Researcher: The target is a TY-Chap central domain-containing protein from Cyanophyceae, possibly just one domain of it. The site spans several strands, nearby loops and the C-terminal end, and the binder is a nanobody of 125 residues.

The target sequence is MNFQTEAQKACYQKVADWLPELCDRISYPVAHNPIFSLQVGSATVLVEIRPLYETESIIYIWAYVATEVEVSDDLMLYLLNQNDVFRFGGFSMPEDGDVRFHVTLLGASCQQNEFQLALTEVLESADRYDDLIVKRWGGRRAADSLFDI

The starting nanobody is QVQLQESGGGLVQAGGSLRLSCAASGRIDDIKFQGWFRKAPGKEREFVAAIILRVGIIYYADSVKGRFAFSRDNAKNTVYLQMNSLKPEDTAVYYCVAYVSVRNGGRKFVRYAYWGQGTQVTVSS

Folding the sequences together gives this model.
């Protein structure tokens, strides 16, 4: 595990202490930044700890909602309209049509209850919308394994 | 089309090491995932390790975590699996896999899986 800054390391350790009570299983995949992969029920959520300058960090909480969807004007408008309703975070869609939901928090100031609320928002939003998006615009739900062939 | 060429299998004693390689060629820009599965006689095909290329996240099966190390050489479009502390239960044919996602002339993506021919790994007691 390589940390770029002491703030990133401190944030990672703080989040690691919170996680056992918040999820069913934790795995530690390898990535550019330190990252946790959480299993909660059938859902997978990623928690990435990014550096921000020398003295701060970012907690980036995200999940895939649906992958390989048919991108259309209707889908894009739908996602934007739903983003207007969320209290935390929102949908994003990178170039390849994979729909994600994410929340970004400052690491040093983040308390456990704030982290738990953000994690819950990611989980509930991904679960609430995965079937709806796939039914209307095709693709695969994130709950269907990425390695399912 | 994507073509996969595996190498590096063989016979090794328990506790030993092997390094598998898988070079990808063809339409490699469409690959979303690359990884390894294995198949032992009388067992179902089992996930071993894979990278999600867009985000650079590497996952391992619990049974190999800490013993196997996955890496990728982007310039050569080649993935590697360094297998250390090998056990008899690691004996299997190891298959490289690449998943591609392409548009089929519309906005719909179609997923294709391309598999290598497999390389035998045998770990003796």
């Amino acid at each position: 595990m390589n940390f770029q800054t002491e703030a990133q390391k401190a944030c990672y350790q703080k989040v690691a202490d919170w996680l056992p009570e918040l999820c069913d299983r934790i795995s530690y995949p390898v990535a550019h930044n330190p990252i946790f992969s959480l299993q909660v029920g059938s859902a997978t959520v990623l928690v990435e700890i990014r550096p921000l300058y020398e003295t701060e960090s970012i907690i980036y909480i995200w999940a895939y909602v649906a992958t390989e969807v048919e991108v259309s004007d209707d889908l894009m408008l739908y996602l934007l309209n739903q983003n207007d309703v969320f209290r935390f975070g929102g949908f994003s869609m990178p170039e390849d049509g994979d729909v994600r939901f994410h929340v970004t928090l400052l690491g040093a100031s983040c308390q456990q209850n704030e982290f738990q609320l953000a994690l819950t928002e990611v989980l509930e939003s991904a679960d609430r919308y995965d079937d709806l998006i796939v039914k209307r615009w095709g693709g695969r739900r994130a709950a269907d394994s990425l390695f399912d062939i | 089309q994507v073509q996969l060429q595996e190498s590096g299998g063989g016979l090794v004693q328990a506790g030993g090491s092997l390094r598998l390689s898988c070079a990808a060629s063809g339409r490699i820009d469409d690959i979303k995932f690359q990884g390894w599965f294995r198949k032992a006689p009388g067992k179902e095909r089992e996930f071993v390790a894979a990278i999600i290329l867009r985000v650079g996240i590497i996952y391992y099966a619990d049974s190999v975590k800490g013993r196997f190390a996955f890496s990728r050489d982007n310039a050569k479009n080649t993935v590697y699996l360094q297998m250390n502390s090998l056990k008899p239960e690691d004996t299997a044919v190891y298959y490289c896999v690449a998943y591609v996602s392409v548009r089929n002339g519309g906005r719909k993506f179609v997923r294709y899986a391309y598999w290598g021919q497999g390389t035998q790994v045998t770990v003796s007691s």

Modeller: All structures and binding outcomes here come from computation, not measurement. Numbering runs sequentially along each chain, with no antibody scheme. Each candidate is compared with the template, the best design so far.

Researcher: What does Arg103Lys in CDR3 do?

Modeller: The predicted effect is neutral, so the template stays. Neither side chain keeps a steady contact with the target, and the positive charge is preserved.

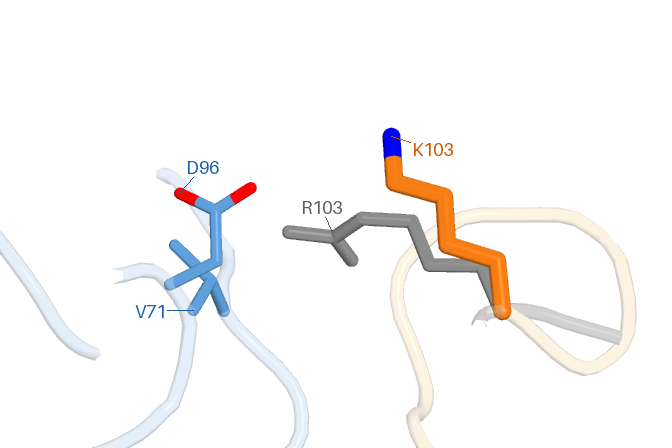
Arg103Lys with target Val71 and Asp96; in close-ups the old side chain is gray, the new one orange and the target's residues blue. Here and below, any dashes link polar atoms that lie close in one sampled model; some don't hold up in repeat predictions, and the text doesn't count them.

Researcher: And Ile57Met in CDR2?

Modeller: It comes out far behind in the prediction and is dropped. Ile57 rests against a hydrophobic patch formed by target Pro29, Ile35 and Leu46, whereas the methionine candidate cannot be placed reliably. Methionine is also hydrophobic, but longer and more flexible, so shape probably matters here.

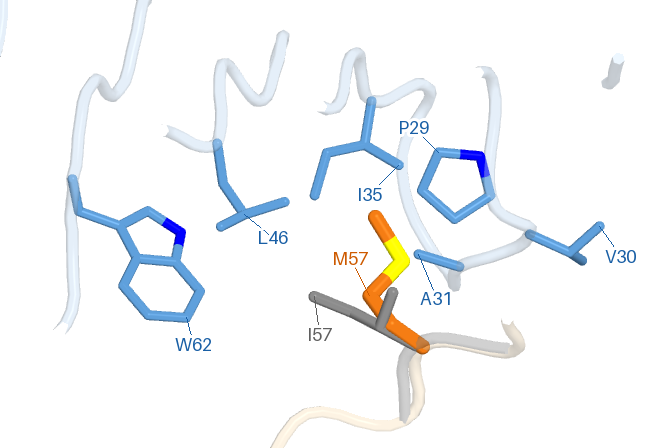
Ile57Met laid onto the earlier pose, with target Pro29, Ile35 and Leu46.

Researcher: What about Ala50Ser/Ile58Glu/Arg111Tyr?

Modeller: The predicted effect is strongly negative, and the template stands. In the template, Ala50 touches target Phe147, Ile58 makes a backbone hydrogen bond with target Val30, and CDR3's Arg111 forms a salt bridge with target Glu68. The replacements make two nonpolar positions polar and remove that positive charge. No dependable pose emerges, and the blame cannot be divided.

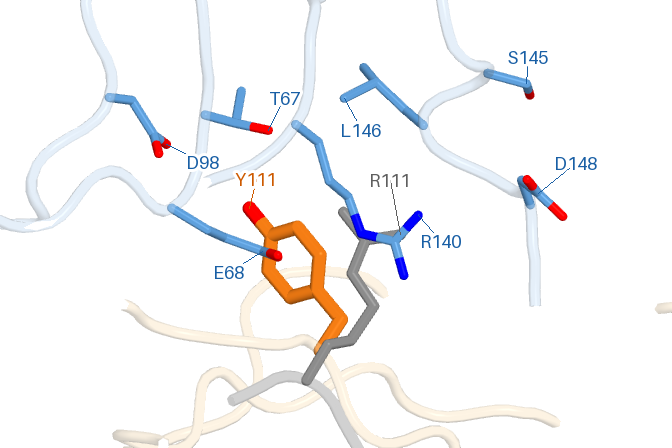
Arg111Tyr laid onto the earlier pose, with target Glu68, Arg140 and Leu146.

Researcher: How does Ala50Gly/Arg54Gly/Gly56Pro fare?

Modeller: This one falls far behind in the prediction and is discarded. Ala50's contact with target Phe147 and Arg54's with target Pro94 and Asp96 involve side chains that glycine lacks. Gly56 only grazes the target, but proline restricts the backbone. Together they may distort CDR2, though the pose is too uncertain to tell.

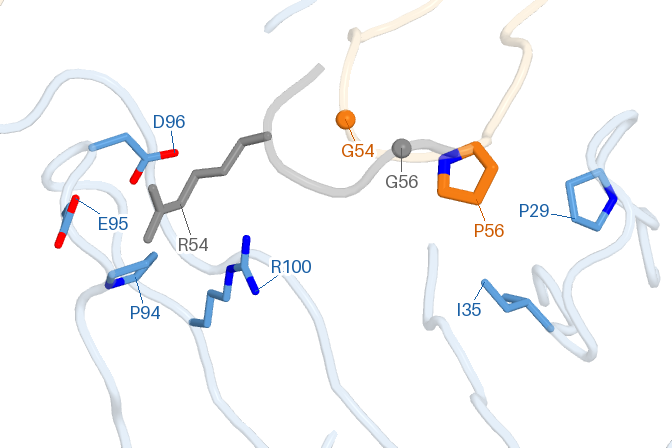
Arg54Gly and Gly56Pro with target Pro29, Pro94, Asp96 and Arg100.

Researcher: What happens with Ile57Tyr?

Modeller: The predicted effect is sharply negative, so isoleucine stays. No reliable pose replaces its fit against target Pro29, Ile35 and Leu46. Since both a flexible chain and an aromatic ring do badly, I infer that this patch suits a compact, branched side chain.

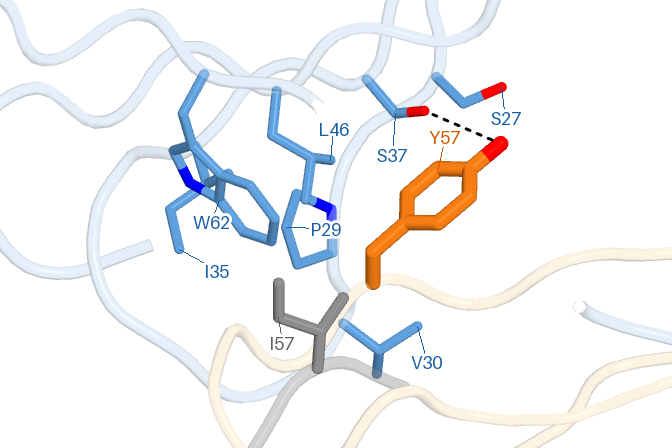
Ile57Tyr with target Pro29, Ile35, Leu46 and Trp62.

Researcher: And Ile52Pro/Arg54Trp/Ser101Gly?

Modeller: It comes out behind in the prediction and is not kept. In the template, Ile52 brushes target Tyr64 and Leu146, Ser101 brushes target Glu68, and Arg54 lies against target Pro94 and Asp96. Losing a positive charge beside an acidic loop could hurt, as could altered backbone flexibility, but the candidate's placement is uncertain and no replacement is isolated.

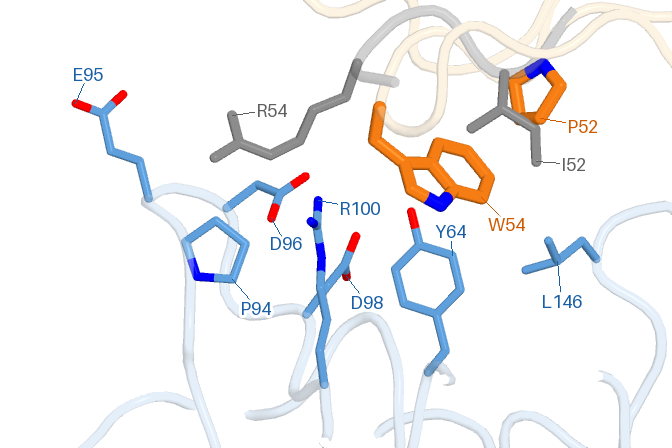
Arg54Trp and Ile52Pro laid onto the earlier pose, with target Tyr64, Pro94, Asp96 and Leu146.

Researcher: What does Lys32Arg in CDR1 give?

Modeller: The predicted effect is positive, and this becomes the template. Lys32 has a salt bridge with target Asp98, which Arg32 only just reaches, so the direct contact does not explain the gain. Meanwhile binder Arg54 loses its contact with target Pro94 and no longer sits close to target Arg100. Relief of that repulsion may help.

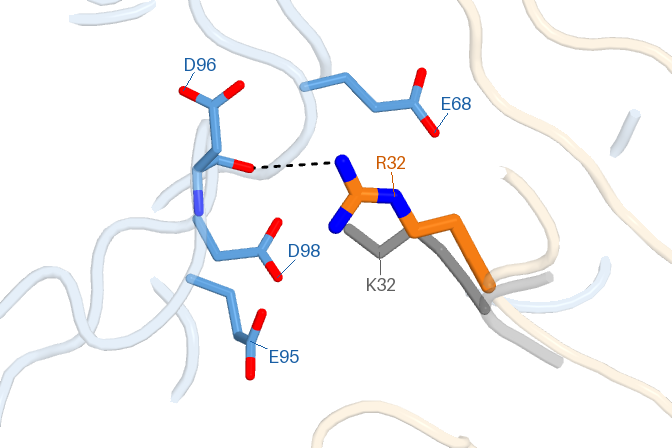
Lys32Arg with target Glu68, Glu95, Asp96 and Asp98.

Researcher: How about Tyr99Ile in CDR3?

Modeller: It comes out ahead in the prediction and is carried forward with Arg32. Both side chains lie against target Ile149. Elsewhere, binder Phe33 picks up contact with target Leu146, and binder Phe109 with target Asp96 and Gly97. The smaller side chain may keep the hydrophobic contact while letting the surrounding loops settle closer.

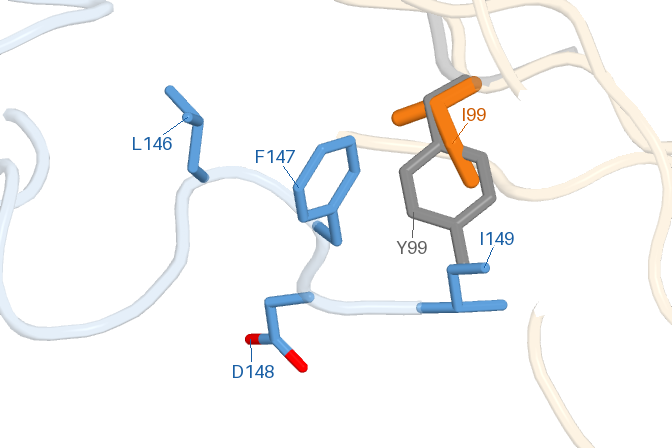
Tyr99Ile with target Leu146, Phe147, Asp148 and Ile149.

Researcher: And Ser101Gly by itself?

Modeller: Here the predicted effect is negative, so serine stays. In the current template, Ser101 hydrogen-bonds to target Glu68, while glycine has no hydroxyl and makes no lasting contact. Binder Ile58 also loses its backbone bond to target Val30, and binder Arg54 trades its salt bridge with target Asp98 for one with Asp96, close to Arg100. The serine appears to steady more than its own loop.

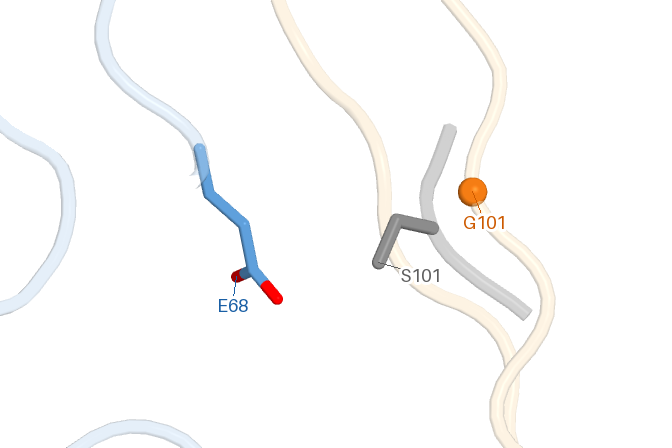
Ser101Gly with target Glu68.

Researcher: What about Tyr59Phe in CDR2?

Modeller: Phenylalanine comes out behind in the prediction and is not adopted. The ring still meets target Pro29 and Phe147 and now touches Leu46, but the hydrogen bond to target Ser37 goes with the hydroxyl. Binder Arg54 also loses its bonds to target Asp96 and Asp98. The hydroxyl probably helps position CDR2.

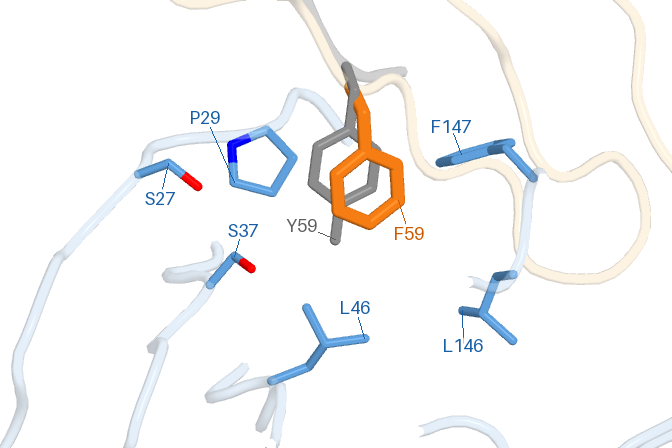
Tyr59Phe with target Pro29, Ser37, Leu46 and Phe147.

Researcher: How does Phe33Trp/Ile58Pro/Arg111Glu do?

Modeller: Its predicted effect is heavily negative, and the template holds. Tryptophan adds bulk where Phe33 meets target Leu146 and Phe147. Proline lacks the amide hydrogen that Ile58 may need to pair with target Val30. Glutamate turns Arg111's attraction to target Glu68 into likely repulsion, although it could suit nearby target Arg140. With no trustworthy pose, any of these could be responsible.

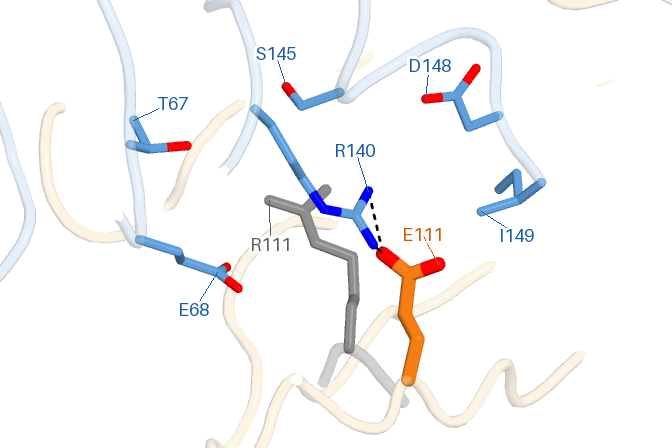
Arg111Glu with target Glu68, Arg140 and Asp148.

Researcher: And Phe33Tyr in CDR1?

Modeller: That comes out behind in the prediction, so Phe33 remains. Tyrosine keeps the contacts with target Leu146 and Phe147, but its hydroxyl gains no hydrogen bond to the target, and binder Arg54 loses its bonds to target Asp96 and Asp98. A polar tip may sit poorly in this hydrophobic spot and nudge CDR2.

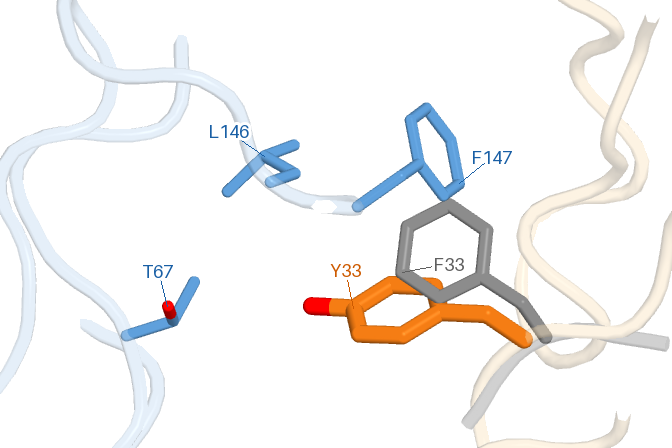
Phe33Tyr with target Thr67, Leu146 and Phe147.

Researcher: What does Ile58Trp do?

Modeller: The predicted effect is strongly negative, and it is set aside. Tryptophan spreads over target Pro29, Val30 and Ala31, but the backbone hydrogen bond to Val30 disappears. Binder Tyr59 leaves target Pro29, and Arg54 swaps target Asp96 and Asp98 for Glu95. The large ring seems to push CDR2 out of alignment, which the added contact does not make up for.

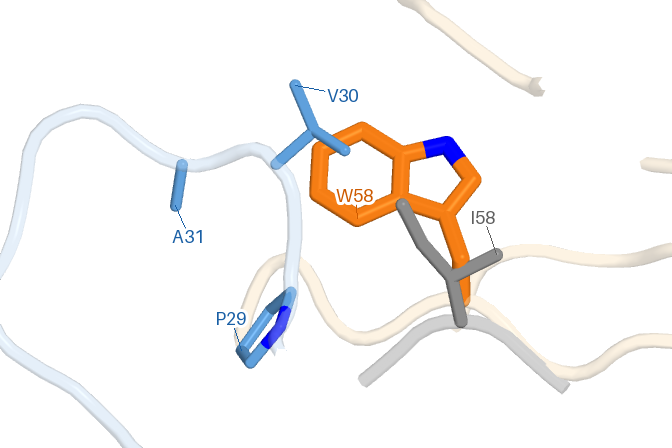
Ile58Trp with target Pro29, Val30 and Ala31, the old binder laid onto the new pose.

Researcher: How about Arg107Leu in CDR3?

Modeller: It comes out level in the prediction, leaving the template unchanged. Arg107 only skims target Glu70, while leucine rests against it, and binder Phe33 loses contact with target Leu146. The charge at 107 appears dispensable.

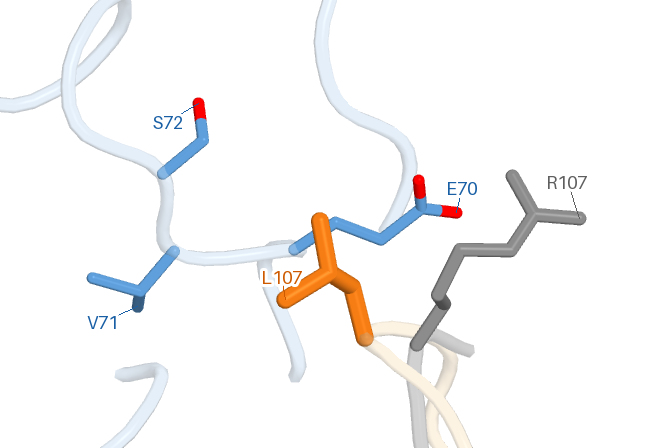
Arg107Leu with target Glu70, Val71 and Ser72.

Researcher: And Arg32His/Ile58Thr/Tyr59Arg?

Modeller: The prediction puts it far behind, so none is kept. Arg32 has salt bridges with target Glu68 and Asp98 in this template, whereas the shorter, mostly neutral histidine holds no steady contact. Thr58 lacks the backbone bond to target Val30, and Arg59 keeps target Phe147 but loses Pro29 and Ser37. The whole pose shifts, so no single replacement can be blamed.

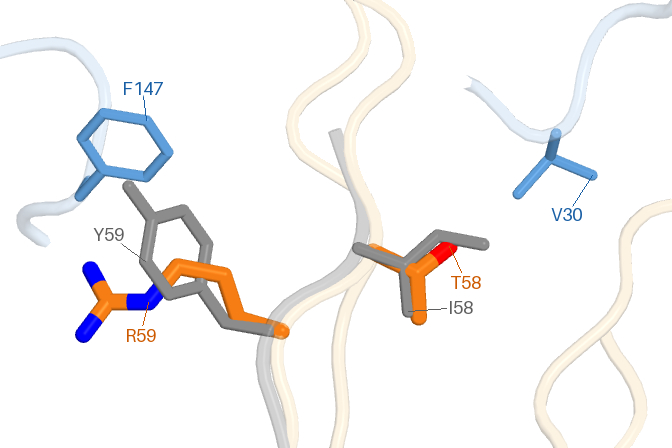
Tyr59Arg and Ile58Thr with target Val30 and Phe147, the old binder laid onto the new pose.

Researcher: What about Ile52Tyr/Val55Ile/Gly56Arg in CDR2?

Modeller: The predicted effect is positive, and all three enter the template. Ile52 touches target Leu146, while Tyr52 also reaches Phe147 and hydrogen-bonds to the Leu146 backbone. Ile55 keeps valine's contact with target Trp62 and adds Tyr64. Arg56, like the glycine, only grazes target Val30 and Ala31. Elsewhere, binder Phe33 loses target Leu146 and binder Arg111 lies closer against target Glu68. Fuller packing at 52 and 55 is a plausible cause, but neither is tested alone.

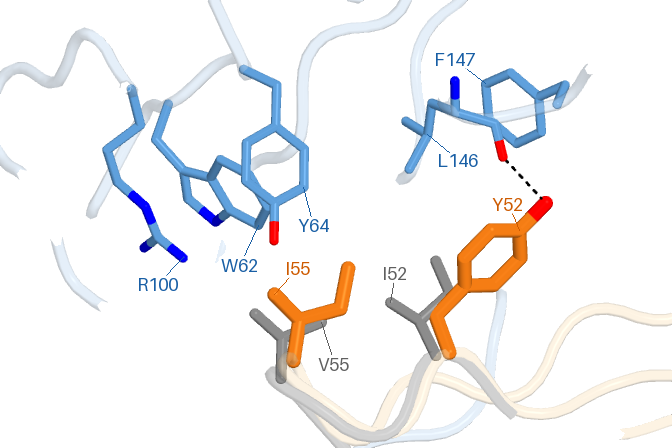
Val55Ile and Ile52Tyr with target Trp62, Tyr64, Leu146 and Phe147.

Researcher: Which design is best overall?

Modeller: The one carrying Lys32Arg/Ile52Tyr/Val55Ile/Gly56Arg/Tyr99Ile. It comes out far ahead of the start in the prediction, with moderate confidence in the modelled interface.

Its sequence is QVQLQESGGGLVQAGGSLRLSCAASGRIDDIRFQGWFRKAPGKEREFVAAIYLRIRIIYYADSVKGRFAFSRDNAKNTVYLQMNSLKPEDTAVYYCVAIVSVRNGGRKFVRYAYWGQGTQVTVSS

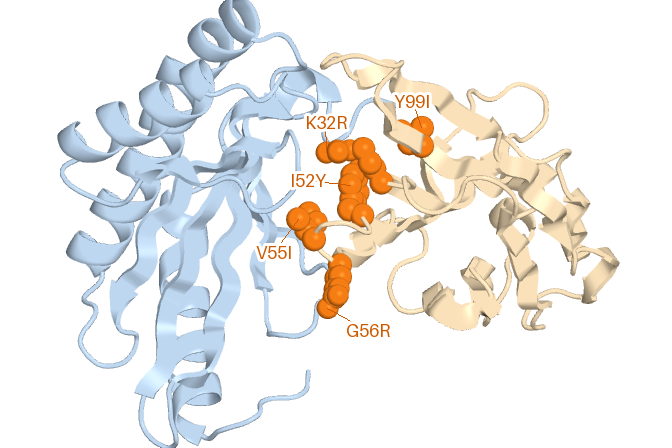
The whole final complex, with the target pale blue, the binder pale orange and the side chains that differ from the start as orange spheres.

Researcher: So what does this target want from a binder?

Modeller: The predictions favor a closely fitted CDR2: compact, branched Ile57 on target Pro29, Ile35 and Leu46, Ile58 pairing its backbone with target Val30, and Tyr59 offering its hydroxyl to target Ser37. At the target's hydrophobic tail, from Leu146 to Ile149, they prefer binder Phe33 and Ile99 to tyrosines. Tyr52 on that tail and Ile55 on target Trp62 and Tyr64 are supported only as part of a group.

For the target's acidic residues, they favor positive charges and hydrogen-bond donors: binder Arg32 and Arg54 toward Asp98, and Ser101 and Arg111 toward Glu68, though 54 and 111 are never changed alone. Binder positions 103 and 107 tolerate the replacements tried. The predictions argue against longer or bulkier side chains at 57 and 58, removing the hydroxyl at 59 or 101, and adding one at 33.